# A minibinder against a putative pre-16S rRNA nuclease

The surface covered by this binder lay on a putative pre-16S rRNA nuclease from Planctomycetota. It combined helices bearing both hydrophobic and charged side chains with a neighboring stretch of strand and loop.

Target sequence: MATARFIGIDYGVRRIGVAVADAETRIAVPLATLNGRNDVTRDARAMADLGEREAAGSFVVGLPLNMDGSDSLQTTLTRRFAAELERLSGRPVHLHDERLSSFAAEGVMDEAGVRTRDRKGLADRIAAQKILQAFLDAGS

Starting binder, 85 residues: DDDDDEDDQEELEAIISVFLYFGKREKKYVRRKIKRIRKRGEKVDFKKELGTIDFKDPRTKRRVLLAYKINKRVFKRLKKKKKKQ

Computed backbone of the complex, before any changes:
């Protein structure tokens, strides 16, 4: 009976933000920012490998719907990424509607006074953290 | 190649990781600490300073302190992997 982790993901074509939470604590923290490979399957393979290294029991992927609830191109790519990740990892992948959270990572860094030069992919990791924490707080 | 800058970045990222759990008062306090770290180049014992914040909800305090601790452990692990490359 291994303690499983949740991996939160802010999927983007150029950058992929990653966060992690232990199942026991259910506290999300930033983990990594990966470079996108402009190939959904290669991105999903990289994430499945990361999940294995982190002992992931499941993944949570932010779903970037348009504000009216319709799919954008990014939404479609994200759904494909999630499907490939589930197939390659053998683990459940949950899609989390990002419209349920109004918290912007750039706003957090602005409030904290983080200079642009210090933001080295941090915004992507914080976005993933927010996605994962919102999912966990909703009771799953 | 400034090793002290890496330690300051680690502390900054740990502070930012817990920011999601703060209200306005806590955010102002954290901004002052970040500004102090940058201006002085000194290492602030943020774990100690987090312990002095008056959180209205003790569960919020627990989450903040755990998130801070976990983030520092994750950052240390990532730093080790970079050196092995």

All structures and outcomes here came from a structural model, so they are plausible predictions that no experiment has checked.

At the start, binder helix 1 lay against the target's helical face, from Val108 to Gln133. Helix 2 touched target Glu111 and Ala112, while helix 4 covered Thr25, Ile27 and Val29. Each round mutated the incumbent, the best design so far, and was judged against it.

## Round 1: Leu20Tyr, Tyr21Phe, Ala67Phe

These mutations were predicted to impair binding severely, and no reliable complex emerged. Binder Leu20 had rested on target Gln129 and Lys130, Tyr21 had hydrogen-bonded to Gln133, and Ala67 had grazed Ile27 and Val29. Added bulk or the missing hydroxyl could have been responsible.

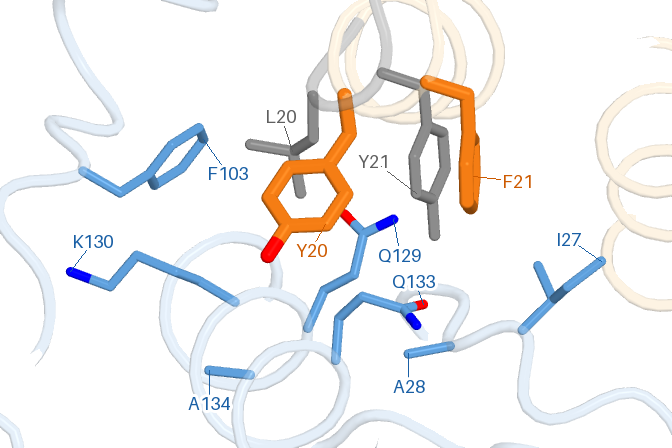
Leu20Tyr and Tyr21Phe near target Gln129, Lys130 and Gln133, with old side chains gray, new ones orange and target residues blue. In every panel, a dashed line is a polar contact in that particular model; the text goes by what most predictions agree on, which may be fewer bonds.

## Round 2: Phe19Met, Arg31Glu, Arg63Met

The trio underperformed badly in silico, leaving the pose uncertain. Binder Phe19 had covered target Val108, Glu111 and Ala112, Arg31 had hydrogen-bonded to Glu111's backbone, and Arg63 had paired with Asp137. Losing positive charges beside acidic residues was a plausible cause, though no mutation was isolated.

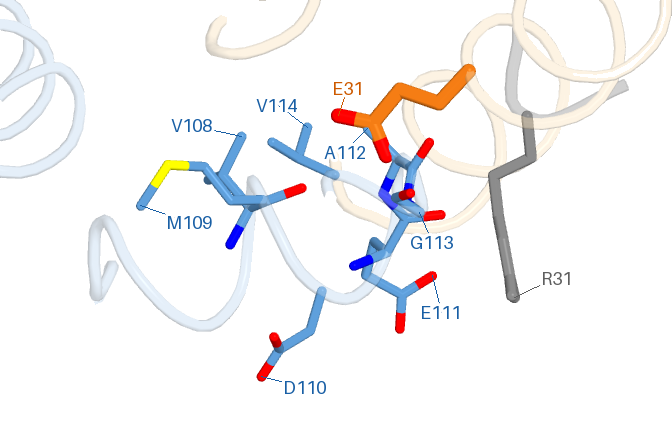
Arg31Glu, overlaid on the earlier design's pose, near target Glu111 and Ala112.

## Round 3: Ile16Tyr, Ile34Gln, Leu78His

This combination was computed to be unfavorable. Binder Tyr16 kept isoleucine's contacts with target Val114, Leu122 and Ile126, but Gln34 loosened against Ala112. Position 78 only brushed target Leu31, before and after. More polar side chains may have suited these hydrophobic spots less well.

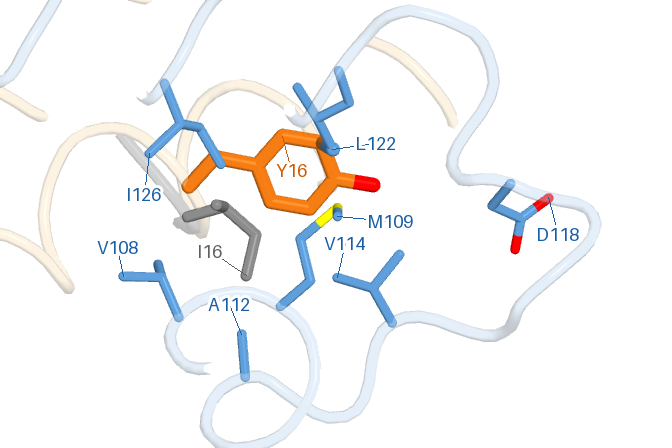
Ile16Tyr among target Val114, Leu122 and Ile126.

## Round 4: Arg63Val

Alone, Arg63Val was predicted to impair binding sharply, and the model found no dependable pose. This helix 4 arginine had lain against target Ile27 while forming a salt bridge with Asp137. Short, uncharged valine presumably could not do both jobs.

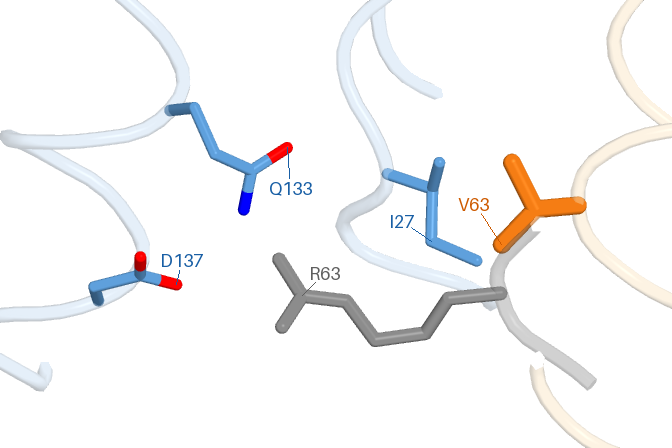
Arg63Val beside target Ile27 and Asp137.

## Round 5: Leu12Phe, Lys27Arg, Lys35Arg

The variant outperformed the incumbent in silico, and all three mutations were kept. On helix 2, Arg27 settled against target Phe103, which lysine had only skimmed, perhaps helped by arginine's flat guanidinium group. Binder Phe12 touched target Val114 more lightly than leucine had, and position 35 still lacked a steady partner.

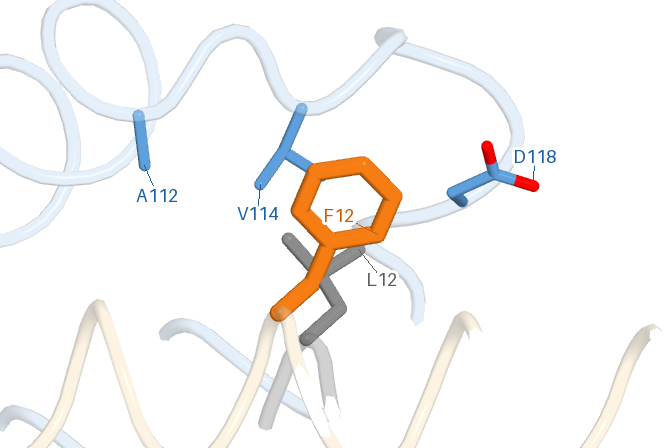
Leu12Phe near target Ala112, Val114 and Asp118.

## Round 6: Leu78Met

Leu78Met was computed to be neutral and was not adopted. Both flexible methionine and the incumbent's leucine leaned on target Leu31. New contacts from binder Leu66 to target Thr25, and binder Val74 to target Val29, brought no evident advantage.

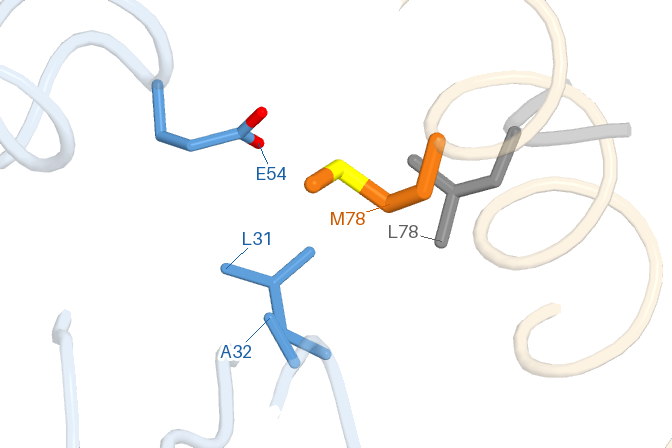
Leu78Met beside target Leu31 and Glu54.

## Round 7: Phe12Lys, Phe19Gln, Ala67Glu

Together these were computed to be highly unfavorable, with no credible docking. Binder Phe12 had been near target Val114, Phe19 against Val108, and Ala67 near Ile27 and Val29. Each mutation put a polar group beside hydrophobic surface, probably making it costly to shed water.

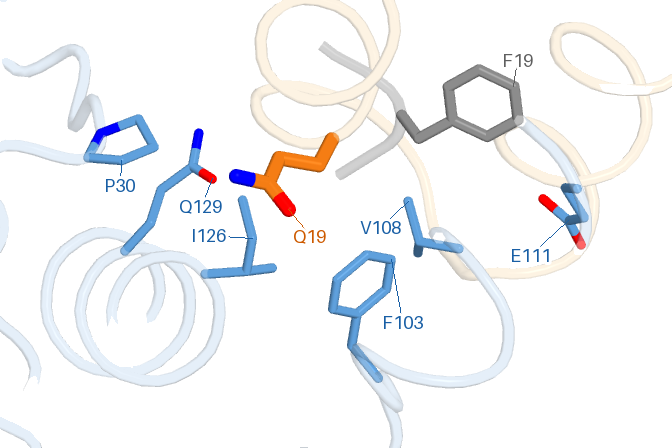
Phe19Gln, superposed on the earlier design's pose, near target Phe103, Val108 and Glu111.

## Round 8: Ala67Phe

By itself, Ala67Phe underperformed heavily in silico. The ring pressed on target Ile27 and Val29, which alanine had scarcely reached, but binder Ile16 lost target Val108. Bulk under helix 4 may have disturbed how the whole binder sat.

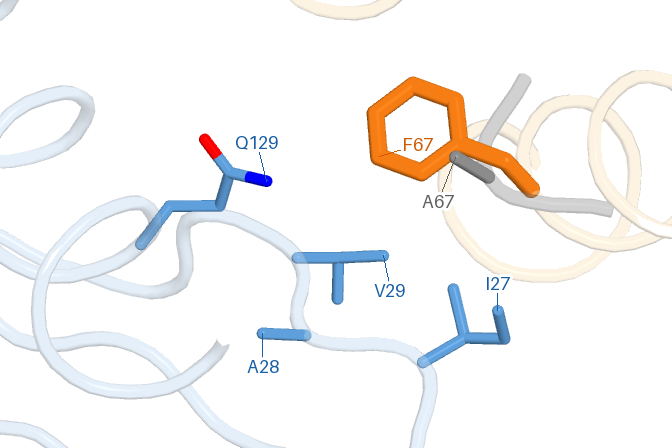
Ala67Phe against target Ile27 and Val29.

## Round 9: Phe12Ile

This mutation was predicted to improve binding and joined the incumbent. Where phenylalanine had made glancing contact, isoleucine nestled against target Val114 and Asp118. Binder Phe19 also gained target Ala112, and Arg27 formed a salt bridge with Glu111. The smaller, branched side chain apparently seated helix 1 better.

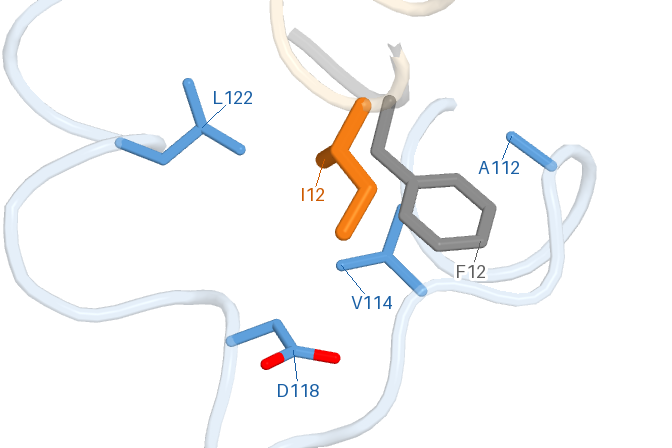
Phe12Ile beside target Val114 and Asp118.

## Round 10: Ala67Phe

With Ile12 in place, Ala67Phe was again computed to be strongly unfavorable. The ring lay on target Ile27 and Val29, while distant contacts shifted. Despite gains at binder Gln9, Phe19 and Arg35, Ile16 lost target Val114, Phe19 lost Ala112, and Arg27 lost Glu111, again suggesting disturbed seating.

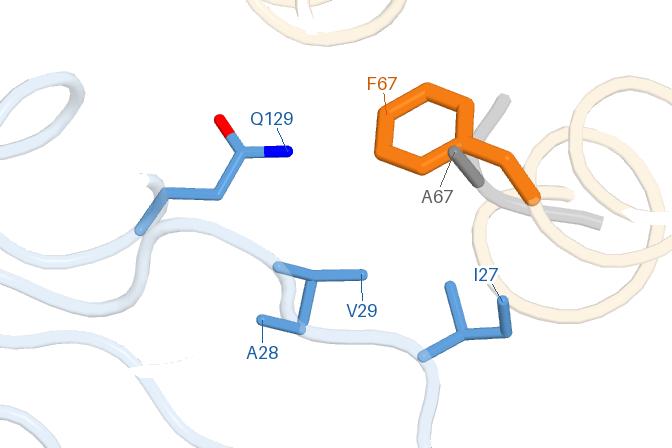
Ala67Phe near target Ile27, Ala28 and Val29.

## Round 11: Ile16Val, Phe19Glu, Ala67Leu

A large loss of binding was predicted, and the complex could not be placed reliably. Binder Ile16 had filled a hydrophobic patch including target Val108, Leu122 and Ile126. Valine offered less to fill it, Glu19 brought negative charge toward target Glu111, and Leu67 added bulk. Any of these could have contributed.

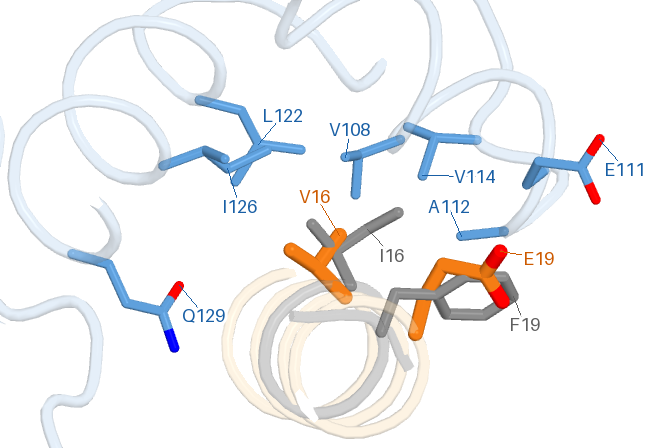
Ile16Val and Phe19Glu near target Val108, Glu111, Leu122 and Ile126.

## Round 12: Ile15Leu, Phe19Trp, Tyr21Met

This set underperformed in silico. Binder Trp19 kept phenylalanine's contacts and added a hydrogen bond to target Glu111, but Leu15 left Ala112. Met21 lost tyrosine's packing on target Ile27 and its hydrogen bonds to Gln133 and the Ala28 backbone, while Arg63 released Asp137. The losses seemingly outweighed the gains.

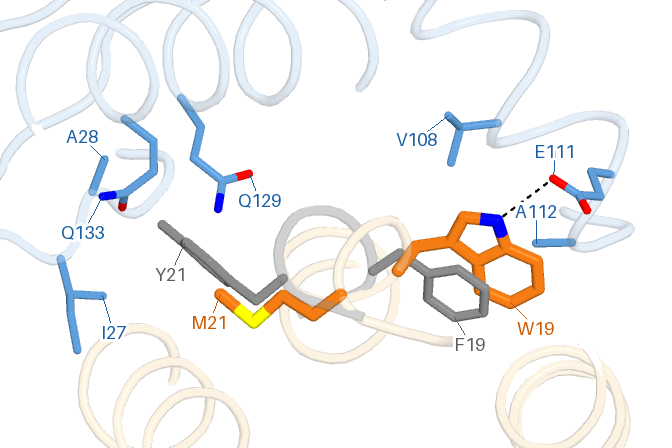
Phe19Trp and Tyr21Met near target Glu111, Ala28 and Gln133.

## Round 13: Val44Leu

Predicted binding was essentially unchanged by Val44Leu, so the incumbent stayed. Neither side chain at this binder loop position held the target steadily, and the contact shifts elsewhere appeared to balance out.

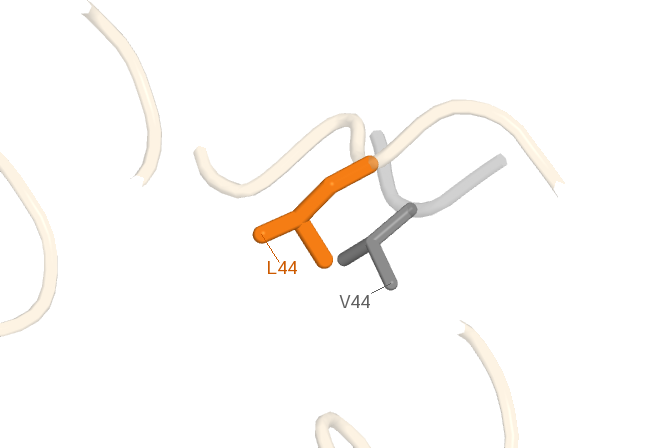
Val44Leu, with no target residue near enough to draw.

## Round 14: Gln9Glu, Phe19Leu, Val74Lys, Arg77His

The four were computed to be markedly unfavorable. Binder Glu9 remained near acidic target Asp118, Leu19 kept only Val108, and His77 gave up arginine's salt bridge to Glu54. Lys74 gained a hydrogen bond to target Pro30's backbone, but Tyr21 lost Ile27 and Ala28. The blame could not be divided.

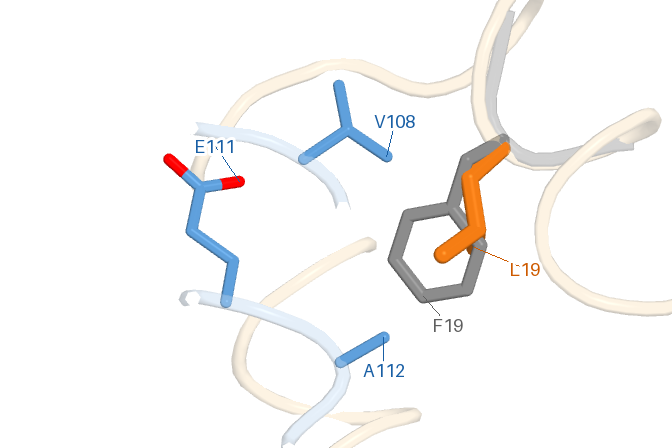
Phe19Leu near target Val108, Glu111 and Ala112.

## Round 15: Gln9Leu, Phe19Met, Val44Leu, Ile70Ala

These mutations were predicted to improve binding, and all were carried forward. Binder Leu9 packed against target Asp118, which glutamine had merely brushed. Met19 kept Val108 and exchanged Glu111 and Ala112 for Phe103, a natural partner for methionine's sulfur. Ala70 retained only target Val29, Leu44 stayed clear, and binder Ser17 gained a hydrogen bond to Gln129.

No single mutation earned the credit, but Met19's presence here suggested that the arginine replacements had been the trouble in round 2.

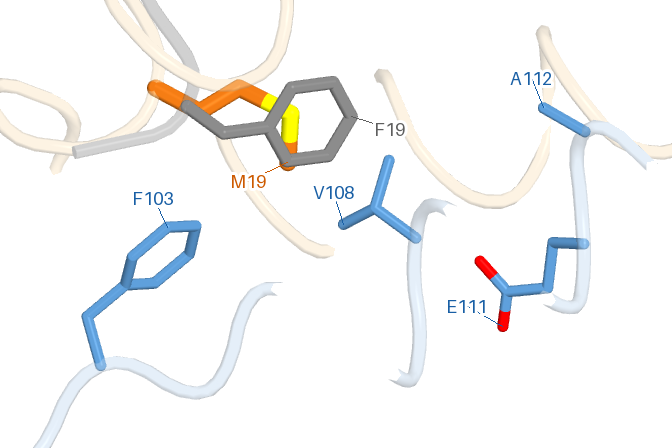
Phe19Met beside target Phe103 and Val108.

## Round 16: Glu13Asp, Tyr21Trp, Arg35Tyr, Arg77Glu

In silico, this variant underperformed by a wide margin. Shorter Asp13 kept its salt bridge to target Arg125 but lost Pro30 and Leu122. Binder Trp21 preserved tyrosine's packing without its hydrogen bonds, and Tyr35 lost arginine's pairing with target Glu111. Glu77 paired with target Arg5 but now faced like-charged Glu54. The lost polar links may have mattered collectively.

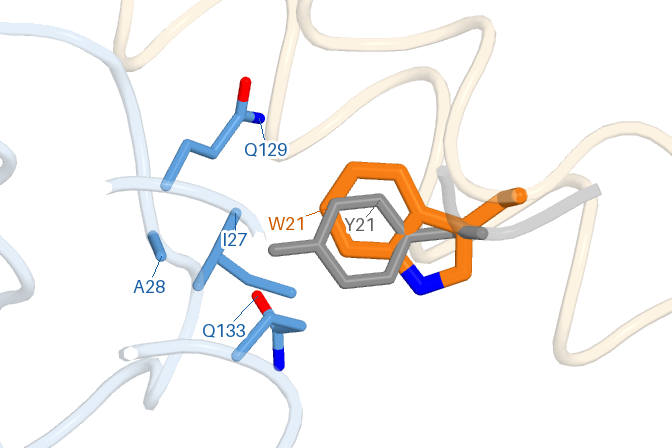
Tyr21Trp near target Ile27, Ala28 and Gln133.

## Round 17: Ala67Phe

Beside the smaller Ala70, Ala67Phe was still predicted to impair binding, though less drastically. The ring again covered target Ile27 and Val29, while binder Leu66 lost Thr25 and Ala70 lost Val29. It may have propped helix 4 away from the surface.

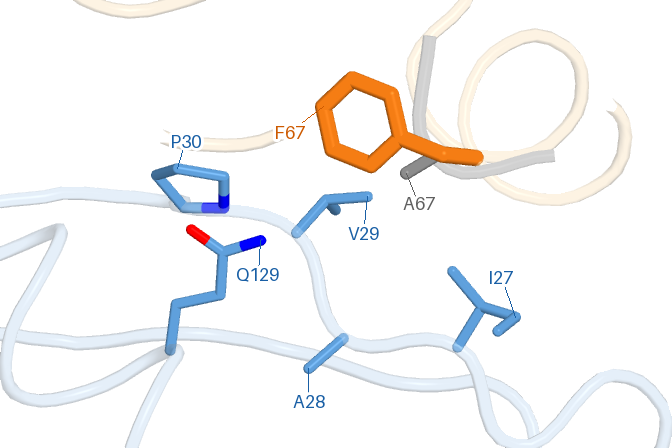
Ala67Phe next to target Ile27, Val29 and Pro30.

## The resulting design

The best design came from round 15 and carried Gln9Leu, Leu12Ile, Phe19Met, Lys27Arg, Lys35Arg, Val44Leu and Ile70Ala. It far outperformed the start in silico, with a confidently modelled interface.

Final sequence: DDDDDEDDLEEIEAIISVMLYFGKRERKYVRRKIRRIRKRGEKLDFKKELGTIDFKDPRTKRRVLLAYKANKRVFKRLKKKKKKQ

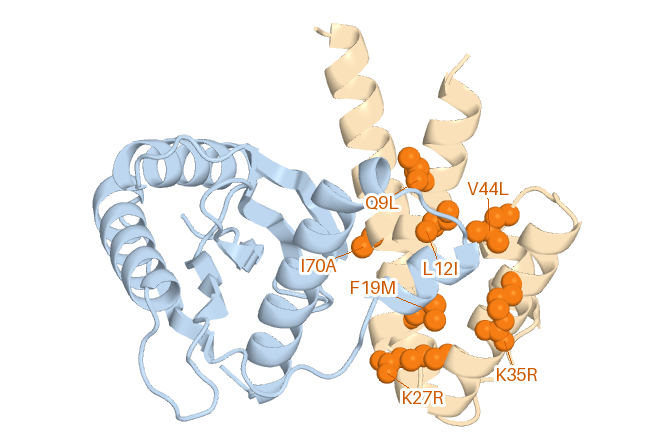
The final complex, with the target pale blue, the binder pale orange and side chains changed from the start as orange spheres.

## What this target wants

The predictions favored medium-sized hydrophobic side chains along binder helix 1: Leu9, Ile12, Ile16, Met19 and Leu20, with the last four covering a patch that included target Phe103, Val108, Val114 and Ile126. Only isoleucine's advantage over phenylalanine at position 12 was shown in isolation.

Around that core, they favored polar side chains with matching partners. Binder Arg63, joining target Ile27 and Asp137, had the clearest support. Evidence from combined mutations also pointed to Tyr21 hydrogen-bonding to target Ala28 and Gln133, Glu13 pairing with Arg125, arginines at 31 and 35 facing Glu111, Arg27 on Phe103, and Arg77 reaching Glu54.

Over target Ile27 and Val29, the predictions favored a small residue at binder position 67 and accepted one at 70. They argued against bulk at 67, removing Arg63 and, less certainly, putting strongly polar groups at 12 or 19. Extra contact at one position was no advantage when it came with a poorer fit elsewhere.